Mutating a minibinder against phosphoribosylglycinamide formyltransferase

The target is phosphoribosylglycinamide formyltransferase from a Chloroflexota bacterium.

Target sequence: MRGALSPLRVGVLVSGAGTNLQALLDAAREPRYPARIVLVGCNRADVAAIGRAQSAGVPVCLVDRATVPERVERQRHLLVALRSADVELVVLAGYDEILVPEFVAAYSGRILNTHPSLLPAFGGTMHAVAQALEHGVKVTGCTIHLVTDDLDNGPILLQECLEVRDDDDVASLQARIREREHRLLPRAVSAFAEGRVRVEGRRARVIKSDQ

Starting binder sequence: MTRKGQTLEVFELPNGWSKVEYRKGKKVVIFLPKALKEDVEEFVSKLNMDPEEMFAEVVKFARDLQDQ

This is the structural model for those sequences.
């Protein structure tokens, strides 16, 4: 098992507030947590996630869209940084770019994403919470899945549902979804780090840890 | 440090941190907690390579500091 002796080296990609990054940083403070956040990559200057990484003593690679306008070039620099930091698992935690094929190939089977809907519902969008509200669904949630070259269609590791309330707006629903993501994402990373994720075709299974 | 139209510059940040800016027309930044400017500059000064390759070495330097 990785945890106690050789924690899994995790790189986190962010574009904004970084609350899921913070949840991972908080989980990794525990000595028995089987993963360590060793690099944060960010594509926007002056977002809160950068400060969160710095406060936790984690190096940040900034490939600002304003100064590196081509997505392929930004992600090539991110790949160099991730490899140089010996990152073993990449976590997309509010990262707002589709990964280029070179990136997906380099970390094939080792990229996790969180999406604020019960995939496949409202996949392929950065506005899943608003779209769920507009459509009038009564139940929504969040999904942790592996990233493949098929956007938002990789094997699902974990999902949690929640009720949409009659008085929800985008902000209130997103806040409740984020609370679930903050618990679910560290569990998914822990399962991956402990070798408890099995992928067979398009299906992923998370083996329970009753220890 | 300039070579073949590429630059790599080190800047001091508060609390013993550094910022490294790599440029080849476009700018990539690395924020290095717990890395004094003079230590990063000394490290980089010993590298005999283009600034692009120095970028990877700076990340490895940060990795090694975290592991201390």
């Amino acid at each position: 098992m990785r945890g106690a002796l050789s924690p899994l080296r995790v790189g986190v990609l962010v574009s904004g507030a970084g609350t899921n990054l913070q949840a991972l940083l908080d989980a990794a403070r525990e000595p028995r947590y089987p993963a360590r956040i060793v690099l944060v990559g960010c594509n926007r200057a002056d977002v809160a996630a950068i400060g969160r990484a710095q406060s936790a003593g984690v190096p940040v690679c900034l490939v600002d869209r304003a100064t590196v306008p081509e997505r392929v070039e930004r992600q090539r620099h991110l790949l160099v940084a991730l490899r140089s930091a010996d990152v073993e698992l990449v976590v997309l935690a509010g990262y707002d770019e589709i990964l280029v094929p070179e990136f997906v190939a380099a970390y094939s089977g080792r990229i996790l994403n969180t999406h604020p809907s019960l995939l496949p519902a409202f996949g392929g969008t950065m506005h899943a919470v608003a779209q769920a509200l507009e459509h009038g669904v009564k139940v929504t949630g969040c999904t942790i899945h592996l990233v493949t070259d098929d956007l938002d269609n990789g094997p699902i590791l974990l999902q949690e549902c929640l009720e949409v309330r009659d008085d929800d707006d985008v902000a209130s629903l997103q806040a409740r979804i984020r609370e679930r993501e903050h618990r679910l994402l560290p569990r998914a990373v822990s399962a991956f780090a402990e070798g408890r994720v099995r992928v067979e075709g398009r299906r992923a299974r998370v083996i329970k840890s009753d220890q | 440090m300039t070579r073949k139209g590429q630059t790599l510059e080190v800047f001091e940040l508060p609390n013993g941190w550094s910022k490294v800016e790599y440029r080849k027309g476009k700018k990539v930044v690395i924020f290095l907690p717990k890395a004094l400017k003079e230590d990063v500059e000394e490290f980089v000064s010993k590298l005999n390579m283009d600034p692009e390759e120095m970028f990877a070495e700076v990340v490895k330097f940060a990795r090694d500091l975290q592991d201390q």

All structures and effects on binding here are a prediction model's presumably sensible guesses, not measurements.

What do V29→W/P33→N/D67→K do to the starting binder, our first template? V29 pairs its backbone with target L62, P33 rests on target G57, V58 and P59, and D67 forms salt bridges with target R9 and R36. Predicted affinity decreases sharply, and the variant cannot be placed reliably. Lysine facing two arginines could be repelled, though the other mutations may share the blame.

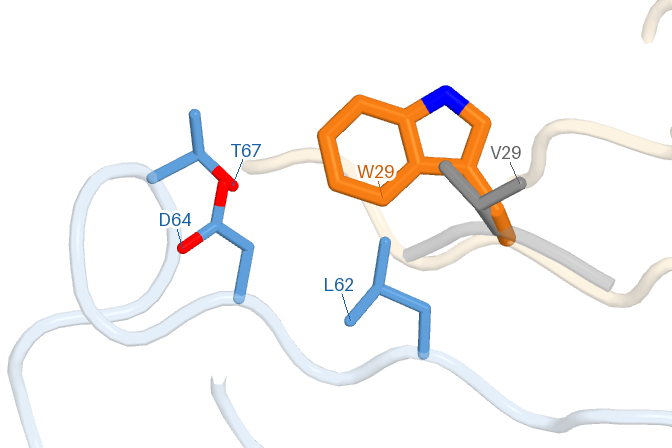
V29→W near target L62, D64 and T67, with the old side chain gray, the new one orange and target residues blue. Here and below, any dashes link polar atoms that lie close in one sampled model; the text counts only contacts that most of the models share.

How does Y22→R/V28→M/I30→V fare? Y22 and V28 lie against target H77, V28 also meets target V63, and I30 grazes target V60. This variant is expected to be a much weaker binder. R22 makes no lasting contact, M28 trades target V63 for C61, and binder K27 loses its hydrogen bond to target T67, suggesting a poorly seated strand.

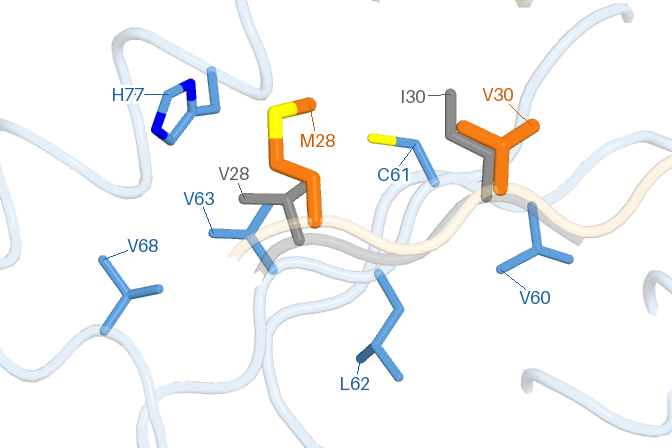
V28→M/I30→V near target V60 to V63, V68 and H77.

What follows from K27→R/R63→P? The K27 backbone hydrogen-bonds to target T67, while R63 touches target A85 and pairs with D86. The variant greatly underperforms in silico, with no dependable binding geometry. Proline removes the charge and may break the helix, but its effect is not isolated.

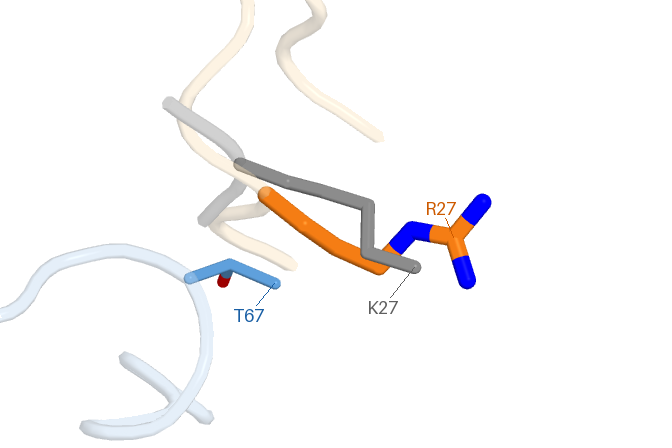
K27→R beside target T67.

What about F43→L/Q66→M? F43 has no steady target partner, while Q66 touches target P59 and makes a backbone hydrogen bond to R36. Predicted affinity increases, and this variant becomes the template. M66 keeps both interactions and adds packing against target R36 and V38. A flexible nonpolar chain plausibly suits this patch, although L43 could contribute indirectly.

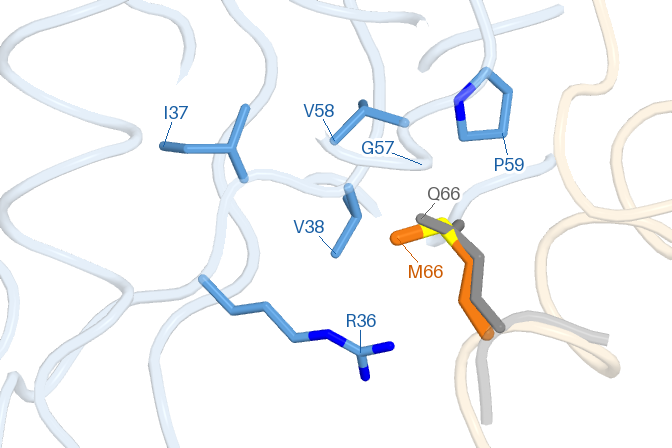
Q66→M near target R36, V38 and P59.

Does Q6→M/E38→K/F61→Y change anything? None of the original residues holds a target contact. The variant is expected to be a weaker binder. The replacements make no lasting contacts either, so the interface does not explain the loss.

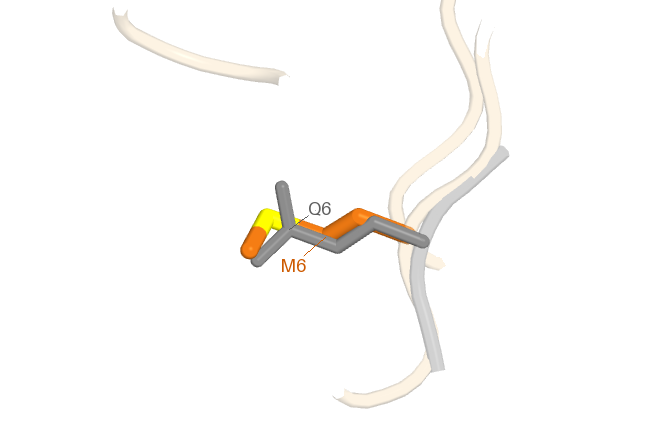
Q6→M, with no target residue close enough to draw.

What happens with L8→I/Y22→F/M49→G? Of these, only Y22 engages the target, at H77. The variant strongly outperforms the template in silico and replaces it. None of the new residues steadily touches the target, but binder E52 now reaches target V80, and binder F55 adds target C61 and H77. The mutations may together let the binder's second helix settle more snugly.

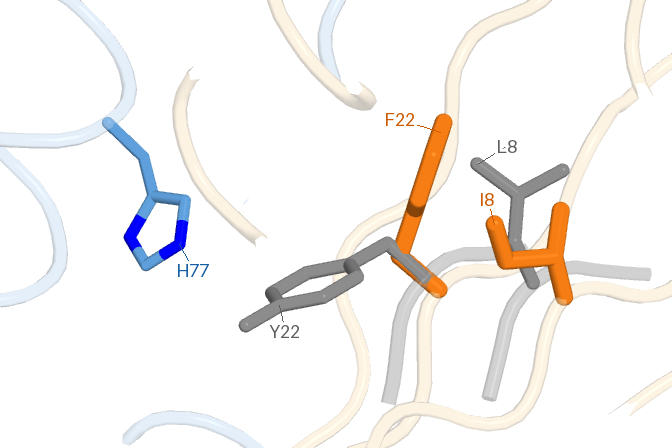
Y22→F/L8→I with target H77.

How does Q6→M/N15→E/E38→K compare? All three positions lack stable target contacts. Predicted affinity is essentially unchanged, so the template stays. The new residues also remain unengaged, and gains elsewhere, such as binder W17 meeting target Q54, bring no evident advantage.

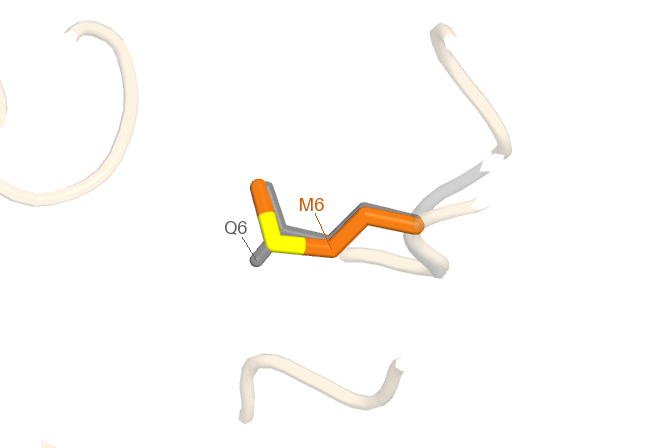
Q6→M, with no target residue in drawing range.

What is the effect of D50→T/F61→Y? Neither D50, in a loop, nor F61, in the second helix, has a regular target partner. The variant matches the template in silico and is not kept. T50 and Y61 also stay out of the interface, which probably explains the tolerance.

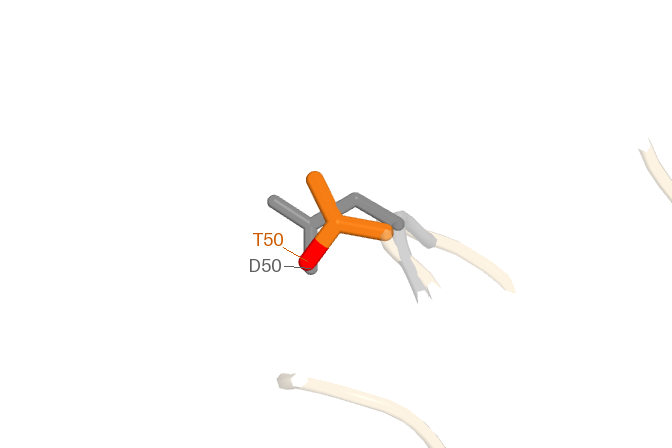
D50→T, with no target residue nearby.

Where does L13→F/F55→Q/K60→Y lead? L13 brushes target Q54, F55 nestles among target C61, H77, V80 and A81, and K60 lies on target S84. Predicted affinity decreases steeply, and no trustworthy pose emerges. Putting polar glutamine on a largely nonpolar patch is a likely cause, though the accompanying mutations may matter.

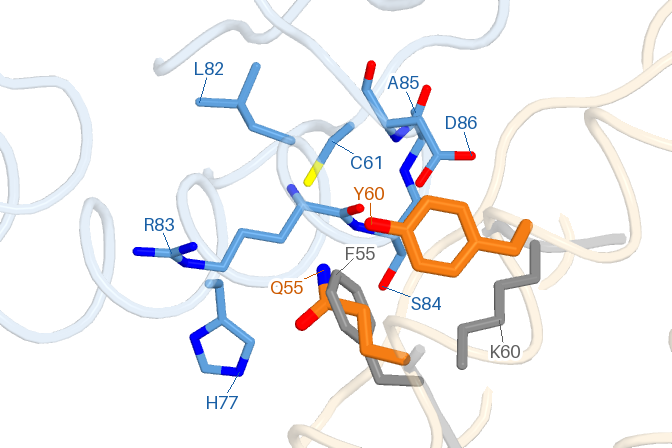
F55→Q/K60→Y laid onto the template's pose, near target C61, H77 and S84.

Does K4→N/E21→V make a difference? K4, in a loop, and E21, in a strand, form no persistent target contacts. The variant is expected to bind about equally well, and the template is retained. Neither replacement gains a partner, suggesting that these charges matter little to the interface.

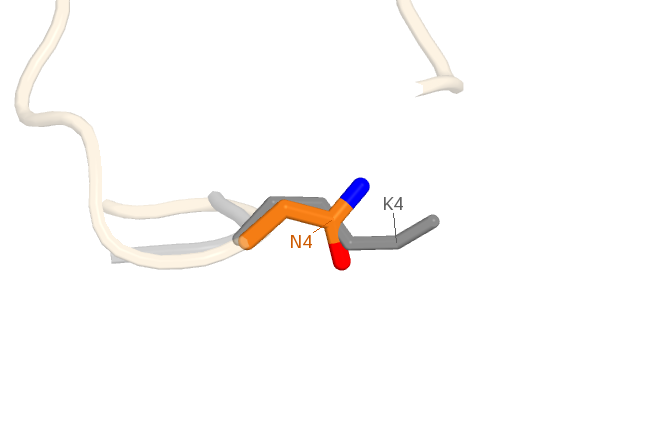
K4→N, with no target residue near enough to show.

What comes of K26→Y/F31→I/V59→R? K26 forms salt bridges with target E70 and E73, F31 covers target V60 and L62, and V59 meets target A81 and S84. The variant underperforms in silico. Y26 hydrogen-bonds to target E73 and H77, I31 exchanges target L62 for Q54, and R59 adds target V80, while binder I30 and F55 both leave target C61. The new contacts apparently cannot repay the lost charge pairing and packing.

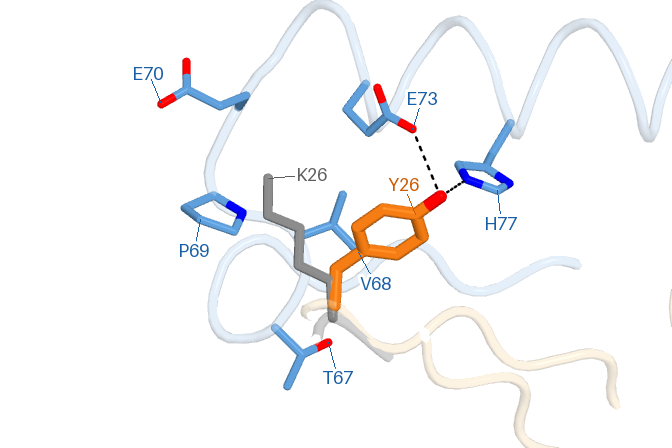
K26→Y near target V68, P69, E70, E73 and H77.

How does the binder respond to N15→E/E57→D? Neither N15, in a loop, nor E57, in the second helix, consistently contacts the target. A much weaker binder is expected. The replacements remain unengaged, and minor contact shifts elsewhere do not explain the drop. Since E15 is tolerated in an earlier combination, aspartate's poorer helix propensity is a possible cause.

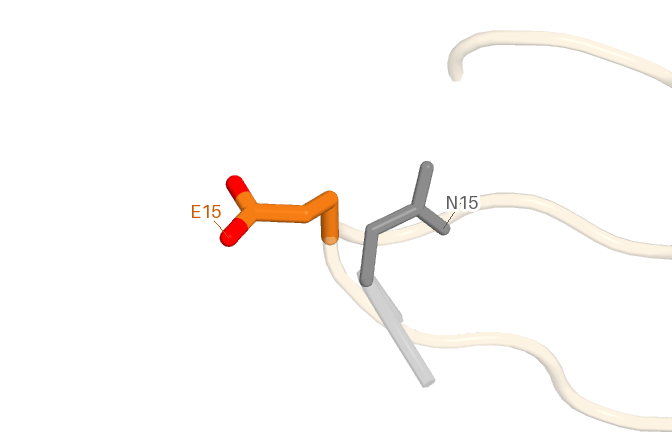
N15→E, with no target residue close enough to appear.

What does I30→H/F55→M do? Both original residues touch target C61, and F55 also spans target H77, V80 and A81. Predicted affinity decreases greatly. H30 still meets C61, but M55 keeps only H77 and V80. Methionine probably covers less of this surface than the ring, and polar histidine may add its own cost.

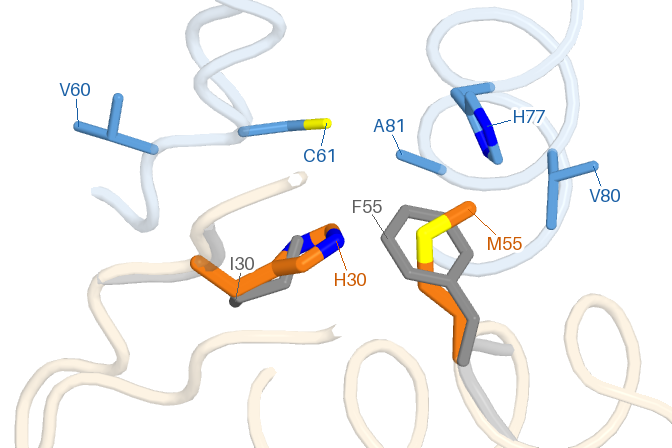
F55→M/I30→H near target V60, C61, H77, V80 and A81.

And F31→L/M66→V? F31 lies on target V60 and L62, and M66 on target R36, V38, V58 and P59. Predicted affinity holds roughly level, leaving the template in place. L31 touches target Q54 and V60, while V66 packs only against target P59. Both keep their backbone hydrogen bonds, and binder W17 gains target Q54, which may cushion the lost packing.

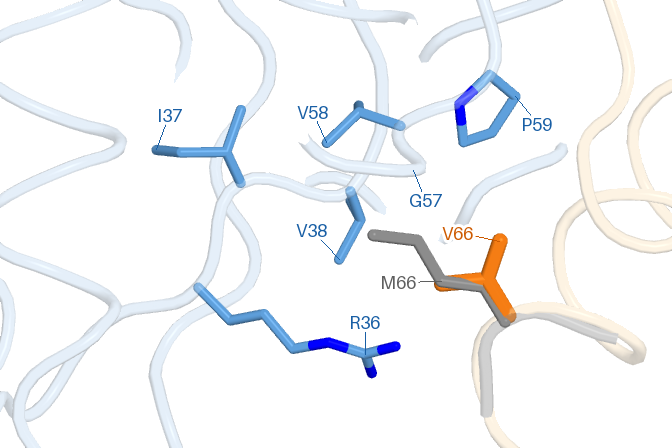
M66→V near target R36, V38, V58 and P59.

How does K26→N/M66→F/D67→W turn out? K26 pairs with target E70 and E73, M66 covers the patch around target V38 and P59, and D67 pairs with target R9 and R36. The result is expected to be a weaker binder. N26, F66 and W67 touch only target V68, P59 and R9, respectively. Losing both sets of salt bridges and the backbone bond to target R36 is a plausible reason.

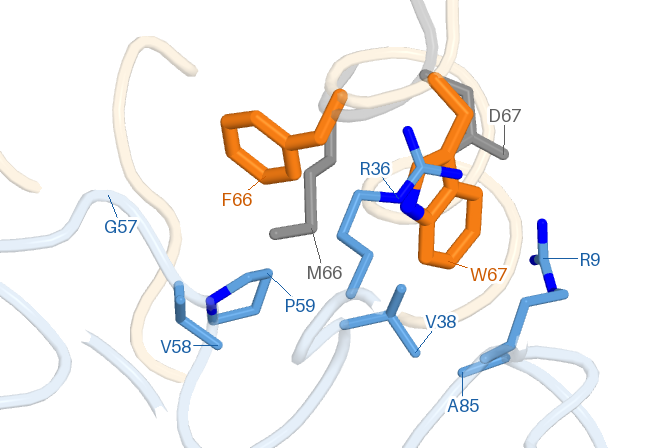
M66→F/D67→W near target R9, R36, V38 and P59.

What should we expect from V29→R/A56→R/V59→W? V29 pairs with target L62, A56 skims target V80 and S84, and V59 sits on target A81 and S84. In silico, the variant underperforms by a wide margin. R29 gains a salt bridge to target D64, R56 touches target V80, and W59 reaches target L39, P59, V60, C61 and A81. Yet binder I30 and F55 lose target C61, and binder E52 loses target V80, so the added bulk may displace useful packing.

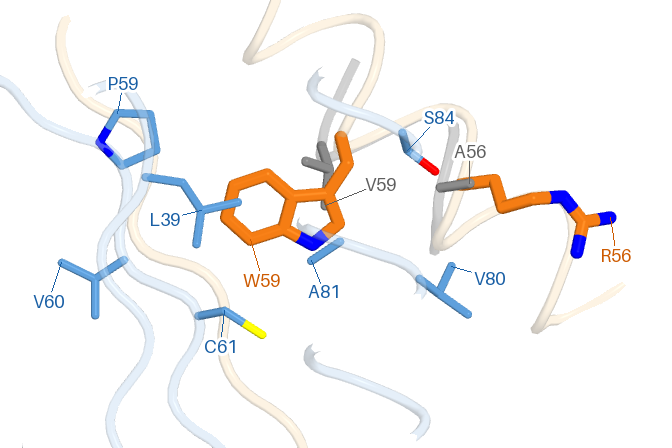
V59→W/A56→R near target L39, P59, C61, V80 and A81.

What results from E52→K/F55→V/A62→G? E52 touches target V80, F55 spans target C61, H77, V80 and A81, and A62 rests on target P59. Predicted affinity decreases. K52 keeps V80, but V55 hardly reaches it, G62 loses contact, and binder K26 loses its salt bridge with target E73. The smaller side chains probably leave gaps, and glycine may loosen the helix.

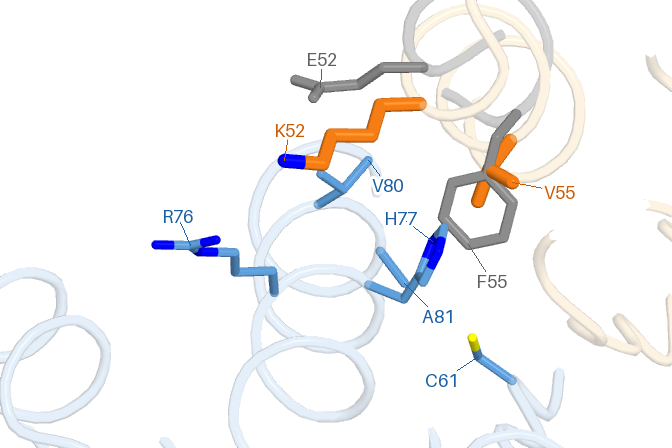
F55→V/E52→K near target C61, R76, H77, V80 and A81.

The best design overall carries F43→L/Q66→M and L8→I/Y22→F/M49→G, and is expected to be a much stronger binder than the starting design.

Final binder sequence: MTRKGQTIEVFELPNGWSKVEFRKGKKVVIFLPKALKEDVEELVSKLNGDPEEMFAEVVKFARDLMDQ

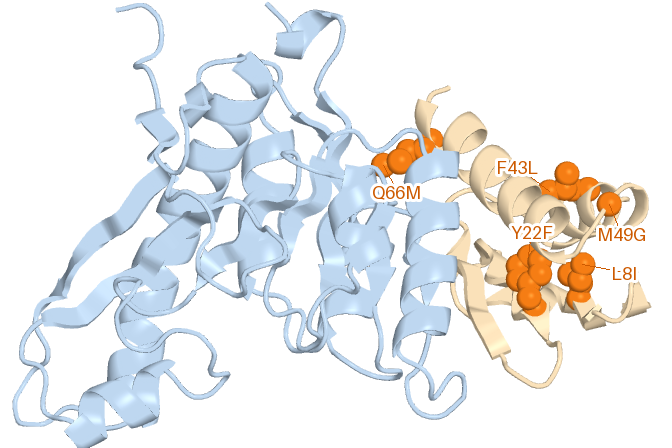
The final complex, with the target pale blue, the binder pale orange and side chains that differ from the start as orange spheres.

The predictions favor a binder strand, residues 27 to 31, that pairs its backbone with target V60 and L62 and carries nonpolar side chains at 28 to 31. Position 31 need not be aromatic. In the second helix, they favor F55 against target C61, H77, V80 and A81, with compact V59 and A62 nearby. Nonpolar methionine suits binder position 66, where valine is also tolerated alongside L31. Binder K26 supplies positive charge for target E70 and E73, binder R63 does so for target D86, and binder D67 supplies negative charge for target R9 and R36.

The predictions disfavor variants that replace F55, enlarge V59, remove those charge pairs, or put proline, glycine or a new aspartate into the second helix, although each lesson comes from combined mutations. Positions without target contacts also deserve care: the largest predicted gain comes with I8, F22 and G49 together, none of which steadily touches the target.